A binder to this site on the DUF2750 domain-containing protein from Paenibacillaceae faced a problem of mixed chemistry. Greasy side chains lay among lysines and acidic residues, spread over helices and loops, and covering the former risked cutting the latter off from water.

The target had this sequence: MNKKEFEAVIKLPANVRYEYFIKKVADYEEVWGLYDNGWAVTSDPNGDLLLPFWPKKEFAEACAIEEWKNYNAESIDLSGFIEEFLPQLKKDGIKPSIFFNNDDSAVLEVNTLIEDIETEFEKY

The starting binder was an antibody Fv with these chains: VH: EVQLVQSGAEVKKPGASVKVSCKASGYIFDSDIFHWVRQAPGQGLEWIGGIVPGVDYEIYRRKFQGRVTMTADTSTSTVYMELSSLRSEDTAVYYCARVENNALAYWGQGTLVTVSS VL: DVQVTQSPSSLSASVGDRVTITCRSSQSVDPSSDLTFLSWYLHKPGKAPQLLIYEISNRASGVPDRFSGSGSGTDFTLTISSLQPEDFATYYCMQDRGLRLTFGQGTKVEIK

Structure prediction before any mutation:
């Protein structure tokens, strides 16, 4: 991805970056997180636990700063993400945080995320 | 100050295609979001689709999927909508609009497309 | 698919009247989530639509303070506190989710 496209995508509103995420993960069949002896987790102002995910490695790497500076971008294949990872997040009461850009992200329920990805994937 | 100026009115036969242009008066940023909306005679506003110029990312309303293509040229500050396989019910005024604050803040003047046999 | 329904479809009112237009969406606009938003537009024949209200209740630049928006969940309202002669038009609400937009069917406001 060239720098011009990268800069354009991260400036998009969170709801638009969410739609970008859905399209890209369905296309590339992989999802990225930040990992250092466990996946990066944070909380929102209400105390809800959030786990961030990105559509591409370089977007995750751009967020490996400050408290996450020692984290590495690691991929999760799409089938494992849907069938194992997200169901476990739901059981643990952790919400997916989609496409954090060092400002905001799209936070939603696990079931909604699964449904949106599956709907997009059926178009292939 | 953002102004959107659209191409002029078009008269087409059924089965033809039309391409409408929308030029912004200033720079358009790669992260800008543009939408196309139409109004057929006696009908309400109908969303057609949207584009993010610098990302080459388009989304279309399902009923137009396969007949519409949206493109952009950031070097000329212009976005385009092409609608193919025209039918008489595609007769409408077509608007481009630019997003600000999660709403369609800036609108082009509209382009009348008439489809008649 | 999101459905957005306005009520009434049309109305007649006198200059100075308070006018209320409602918009109901099949999908909730969650104020704790920044995924969906609602806005209001004015449209006159021969002119481009004009943004009145963005993000439920914020007036767009240059819009008179007689226009106000309110609501939450699935039910939203545009109020014109004192109708003026230039306010006869068709009004639309619009809900967005990401890049996907859905307009209400419109409300035609006619001056008696």

Nothing described here was measured: structures and outcomes alike were computed predictions. Residues were numbered sequentially along each chain, without an antibody numbering scheme. Each trial was built on and compared with the reference, the best design up to that point.

Trial 1 combined heavy-chain S31->L + light-chain G98->Y + light-chain L99->V. In CDR-H1, S31 had rested against target A8 and K11. In CDR-L3, G98 had grazed target N15, V16 and E19, while L99 lay on V16. The set was predicted to be damaging, and the antibody could no longer be placed reliably. A tyrosine may have been too large for the glycine's space, though any of the mutations could have contributed.

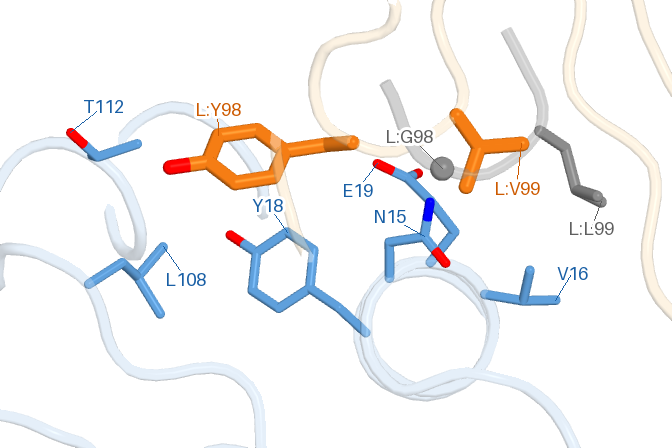
Light-chain G98->Y + L99->V near target N15, V16 and E19, with old side chains gray, new ones orange and target residues blue. These views use one predicted model apiece and draw its polar contacts as dashes; the text goes by what most predictions agree on, which may be fewer bonds.

Trial 2 made heavy-chain I33->F + light-chain R97->L. The isoleucine had covered target L12, P13 and V16, and the arginine had formed a salt bridge with target D116. This pair was expected to hurt. No dependable model of the complex emerged, but leucine cannot pair with a carboxylate, and a rigid ring may have fitted the isoleucine's patch poorly.

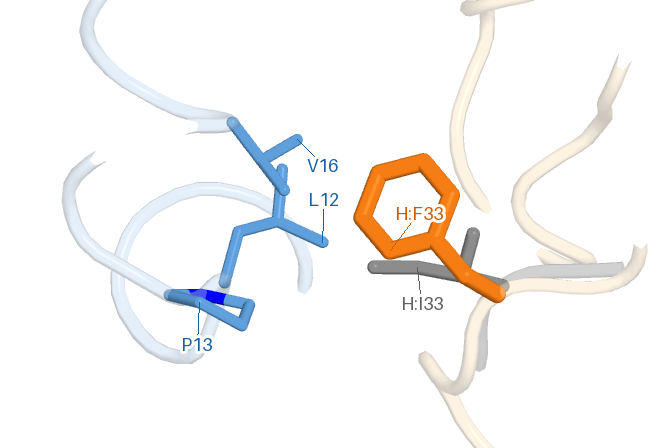
Heavy-chain I33->F beside target L12, P13 and V16.

In trial 3, heavy-chain V55->N + heavy-chain Y57->W + light-chain L35->Q altered CDR-H2 and CDR-L1. V55 had touched target A8 and V9, Y57 had met target Y20 and K23, and L35 had lain against target Y18 and L108. The combination was predicted to be severely damaging, and it left the binding geometry uncertain. Putting polar amides against nonpolar surface was one plausible cost, and the bulk of tryptophan another.

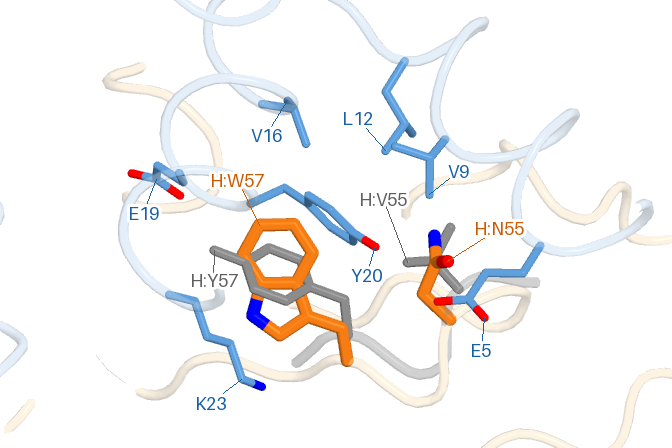
Heavy-chain V55->N + Y57->W with target V9, L12, Y20 and K23.

Trial 4 tested light-chain D34->G alone, at a CDR-L1 aspartate that had only brushed target N15. It was predicted to be tolerated, without net benefit, so the starting design remained the reference. The glycine made a backbone-to-backbone hydrogen bond with N15, and light-chain S33 gained another with target V107. Meanwhile, heavy-chain S31 lost its packing against target A8 and K11, as did heavy-chain I33 against target P13. These changes may have cancelled out.

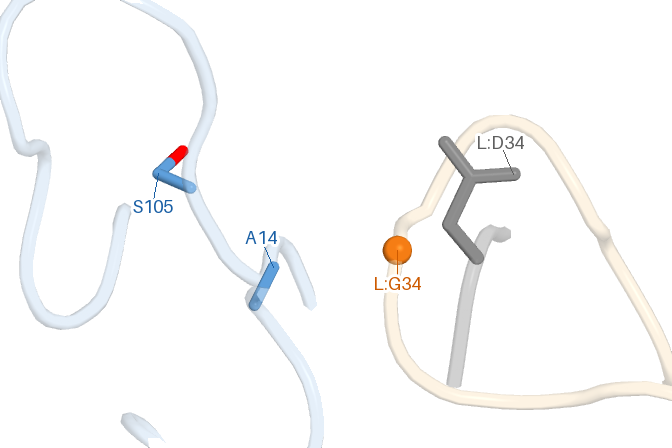
Light-chain D34->G near target A14 and S105.

Trial 5 paired heavy-chain Y57->L + light-chain D34->G, replacing the tyrosine on target Y20 and K23 and the aspartate beside target N15. The prediction was strongly advantageous, and both mutations entered the reference. L57 kept the tyrosine's partners and added target E19, while both CDR-L1 backbone bonds reappeared. Since the glycine alone had made little difference, the gain pointed to the leucine, possibly in cooperation with it. A smaller aliphatic side chain may have settled more easily against this helix.

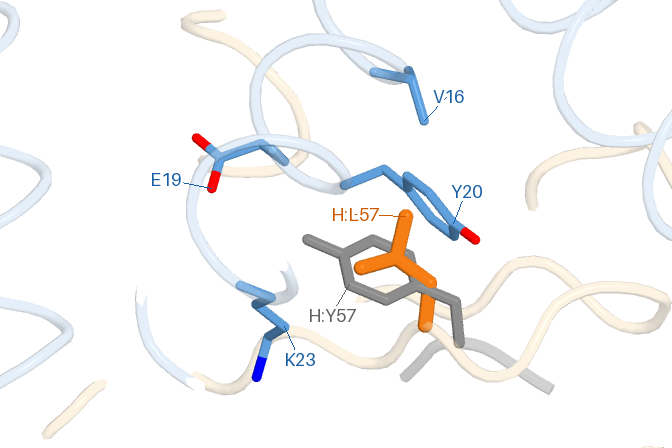
Heavy-chain Y57->L among target V16, E19, Y20 and K23.

Heavy-chain V55->L + light-chain D96->T made up trial 6. In the reference, V55 contacted target A8, V9 and L12, and D96 skimmed target N15. The pair was expected neither to help nor to hurt, and was not kept. L55 retained only L12, T96 had no lasting contact, and light-chain L99 gained a backbone hydrogen bond to target E19, apparently an even exchange.

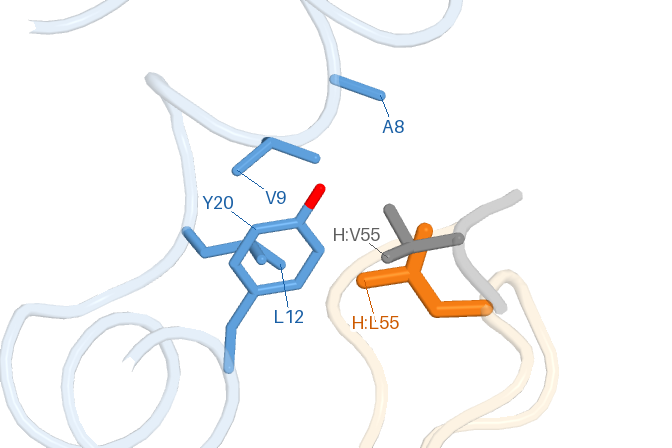
Heavy-chain V55->L with target A8, V9, L12 and Y20.

Trial 7 introduced heavy-chain L57->Y + light-chain S33->F. The leucine had sat against target E19, Y20 and K23, and the serine's backbone had bonded to that of target V107. These mutations were expected to hurt badly, and the complex could not be modelled with confidence. Undoing the leucine was a likely cause given trial 5, although the phenylalanine may have added to the loss.

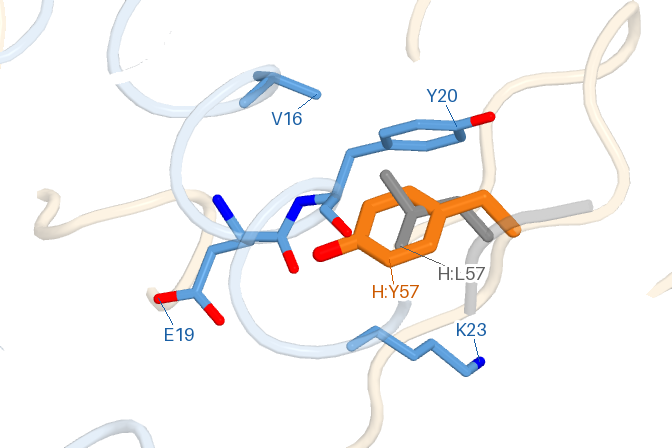
Heavy-chain L57->Y facing target E19, Y20 and K23.

Trial 8 made heavy-chain S31->D, where the serine now had only faint contact with target K11 and L12. The mutation was predicted to be tolerated, and the reference stood. Aspartate touched the same residues just as lightly and formed no salt bridge, suggesting that merely placing an acid near a lysine was not enough.

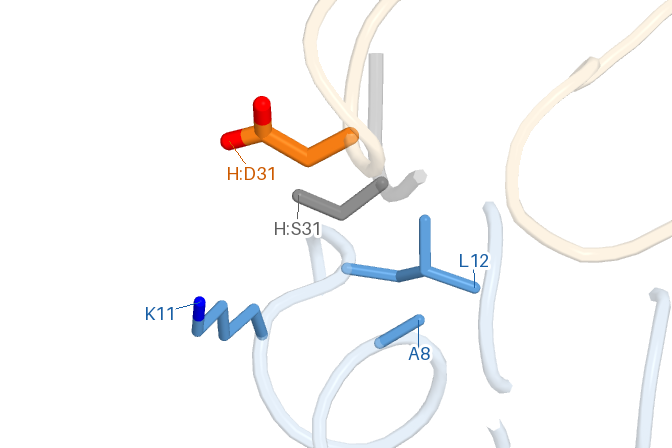
Heavy-chain S31->D near target A8, K11 and L12.

Trial 9 brought together heavy-chain D30->Q + heavy-chain D56->Q + light-chain S33->W. D30 had grazed target A8, D56 had lacked a regular partner, and S33 had held its backbone bond to target V107. The result was predicted to be damaging. The tryptophan preserved that bond and added packing against target K95, V107 and L108, while the glutamines gained nothing. The contacts did not explain the decline, though removing negative charge near a lysine-bearing surface may have mattered.

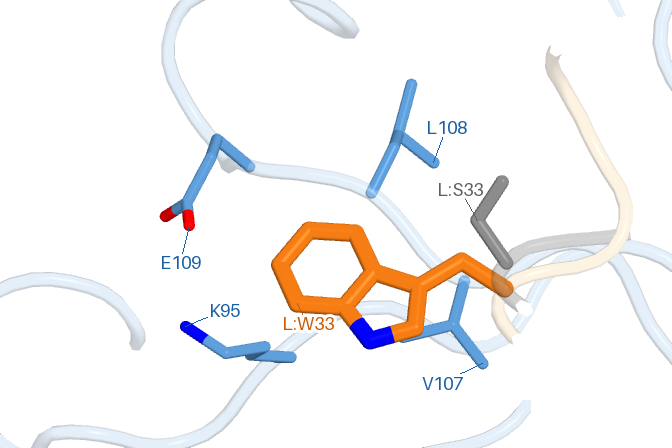
Light-chain S33->W alongside target K95, V107 and L108.

In trial 10, light-chain L99->M changed the CDR-L3 residue lying on target V16 and E19. It was expected to help greatly and was carried forward. Methionine had the same partners, while light-chain L35 lost its packing on target N15 and light-chain R100 lost a salt bridge to E19. Those contacts offered no explanation, but an unbranched, flexible side chain might have followed the helix surface more closely than leucine could.

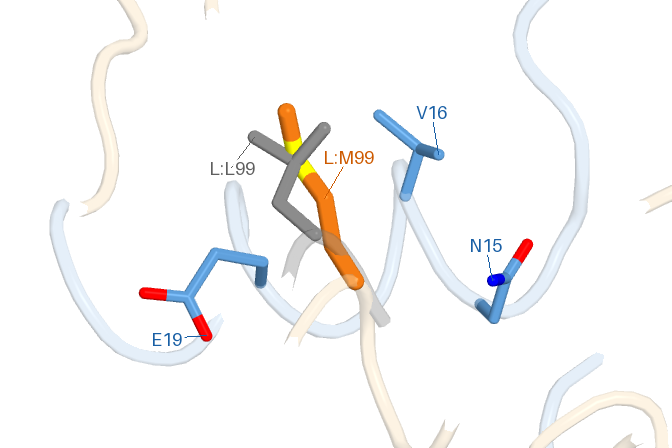
Light-chain L99->M with target N15, V16 and E19.

Trial 11 applied heavy-chain E58->W + light-chain S33->E + light-chain R100->W. E58 had just reached target K23, S33 had bonded to the target V107 backbone, and R100 had stood near the like charge of target K123. Together they were expected to hurt. E33 kept the backbone bond, W100 hydrogen-bonded to target E19, and heavy-chain I59 met K23, but light-chain L35 left target A106. W58 remained marginal. Any relief of charge repulsion seemed to be outweighed, for reasons that could not be assigned to one mutation.

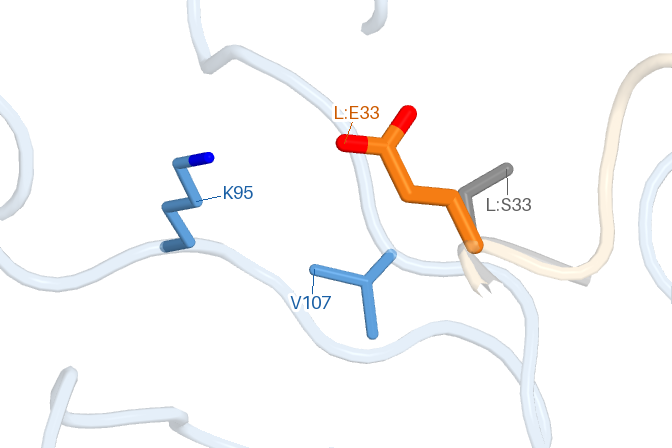
Light-chain S33->E near target K95 and V107.

Trial 12 made light-chain L35->D + D96->N + R97->Y. L35 had covered target Y18, A106 and L108, D96 had by now formed a hydrogen bond to target N15, and R97 had paired with target D116. This variant was predicted to be damaging. Y97 hydrogen-bonded to D116 and lay against it, Y18 and L108, and light-chain G98 and M99 gained backbone bonds to the target. D35, however, retained only L108. A carboxylate on that nonpolar patch was the likeliest liability, since shedding its water is costly.

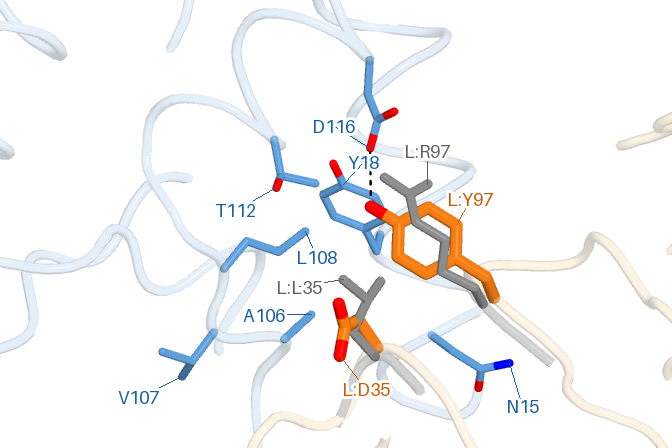
Light-chain L35->D + R97->Y with target Y18, A106, L108 and D116.

For trial 13, the mutations were heavy-chain D30->Q + light-chain R97->S + light-chain M99->Q. In the reference, D30 and R97 formed salt bridges with target K4 and D116 respectively, and M99 rested on target V16 and E19. The predicted effect was highly damaging. Both bridges vanished: Q30 merely leaned on target K4 and A8, and S97 had no stable partner. Q99 shifted to target N15 and V16, and CDR-H2 lost some packing. Giving up charge pairs and a hydrophobic side chain together probably accounted for the fall.

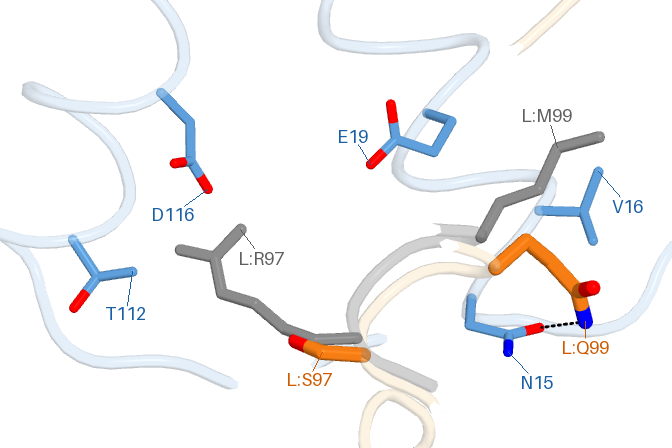
Light-chain R97->S + M99->Q near target N15, V16, E19 and D116.

Trial 14 combined heavy-chain S31->A + light-chain D96->V + light-chain R97->Y. S31 had lightly touched target A8, K11 and L12, D96 had bonded to target N15, and R97 had bridged to target D116. Predicted to be advantageous, the set became the reference. A31 and V96 made only glancing contact, while Y97 pressed against D116 and hydrogen-bonded to it. N15 gained packing from light-chain L35 and a backbone bond from light-chain G98, and heavy-chain I59 reached target K23. No mutation was isolated, but the result suggested that tyrosine was acceptable here with L35 intact.

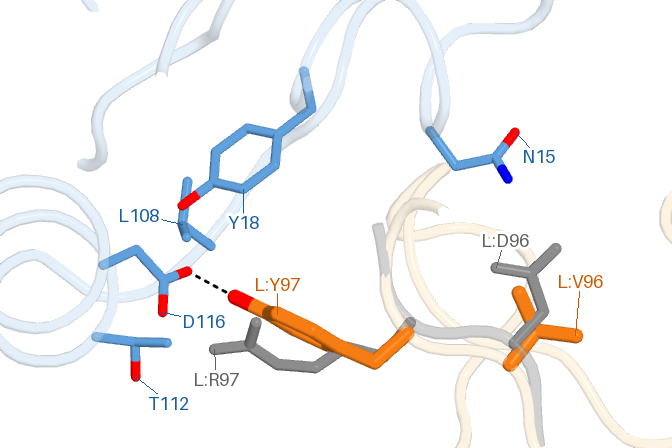
Light-chain D96->V + R97->Y with target N15, Y18, L108 and D116.

Trial 15 tested light-chain V96->I, at a valine that had scarcely reached target N15. The mutation was predicted to be tolerated but was not adopted. Isoleucine engaged N15 no further, and heavy-chain V52 lost contact with target L12. The extra carbon apparently found nothing useful to cover.

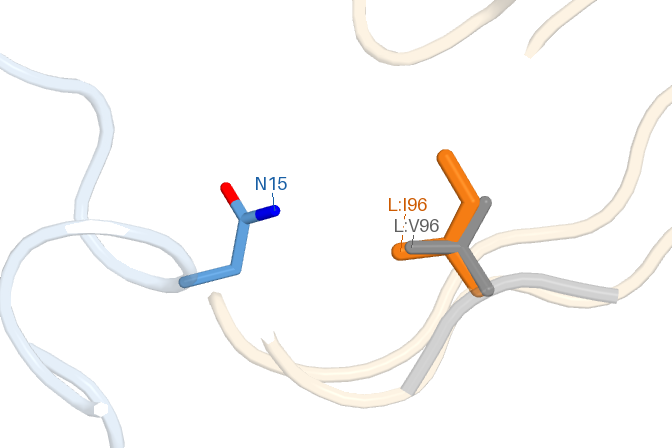
Light-chain V96->I beside target N15.

In trial 16, heavy-chain V52->Y + light-chain G34->P replaced a valine on target L12 and the glycine bonded to the target N15 backbone. The pair was expected to hurt. Y52 touched target L12 and V16, and P34 met target A14, but both CDR-L1 backbone bonds disappeared and heavy-chain I33 slipped off target P13. Proline lacks an amide hydrogen and restricts loop shape, making it a plausible cause, though the tyrosine could have shared the blame.

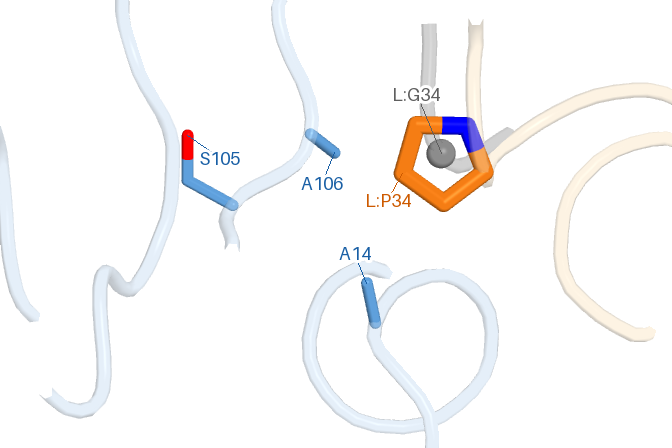
Light-chain G34->P near target A14, S105 and A106.

Trial 17 made heavy-chain A31->V, where alanine had skirted target A8, K11 and L12. The change was predicted to be tolerated, leaving the reference as it was. Valine packed more fully against the same residues, so added contact at this position seemed to be worth little.

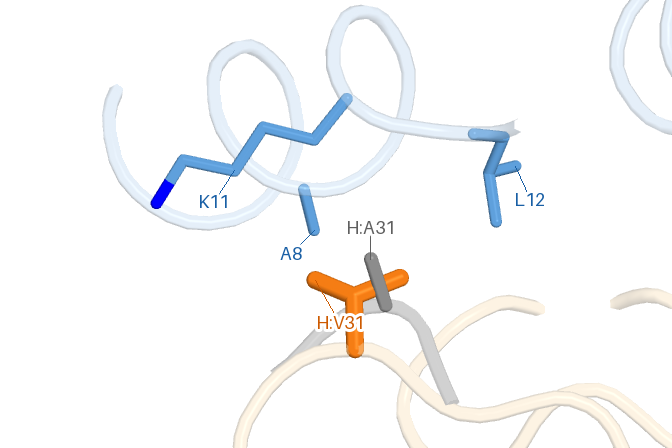
Heavy-chain A31->V with target A8, K11 and L12.

The best design overall came from trial 14 and was predicted to be far better than the start. It carried heavy-chain S31->A + Y57->L and light-chain D34->G + D96->V + R97->Y + L99->M.

Its chains read: VH: EVQLVQSGAEVKKPGASVKVSCKASGYIFDADIFHWVRQAPGQGLEWIGGIVPGVDLEIYRRKFQGRVTMTADTSTSTVYMELSSLRSEDTAVYYCARVENNALAYWGQGTLVTVSS VL: DVQVTQSPSSLSASVGDRVTITCRSSQSVDPSSGLTFLSWYLHKPGKAPQLLIYEISNRASGVPDRFSGSGSGTDFTLTISSLQPEDFATYYCMQVYGMRLTFGQGTKVEIK

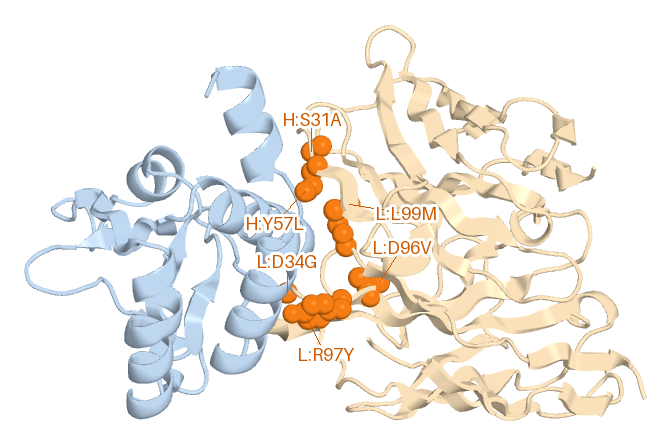
The whole final complex, with the target pale blue, the binder pale orange and side chains that differ from the start as orange spheres.

Against this target, the predictions most clearly favored medium-sized, nonaromatic hydrophobic side chains along the helix bearing V16, E19, Y20 and K23: leucine at heavy-chain 57 and methionine at light-chain 99. Around them, heavy-chain I33, V52 and V55 covered the surface near target L12, and light-chain L35 covered target Y18 and L108. The favored polar contacts were backbone bonds from light-chain S33 and G34, together with a residue at light-chain 97 long enough to bond to target D116, such as tyrosine or arginine. Heavy-chain 31 and light-chain 96 accepted several modest side chains.

The warnings were less certain, because they came from combined mutations. The predictions disfavored variants with polar replacements at light-chain 35 or 99, aromatic rings at heavy-chain 57, proline at light-chain 34, larger residues at light-chain 33, or a side chain at light-chain 97 that left target D116 without a partner.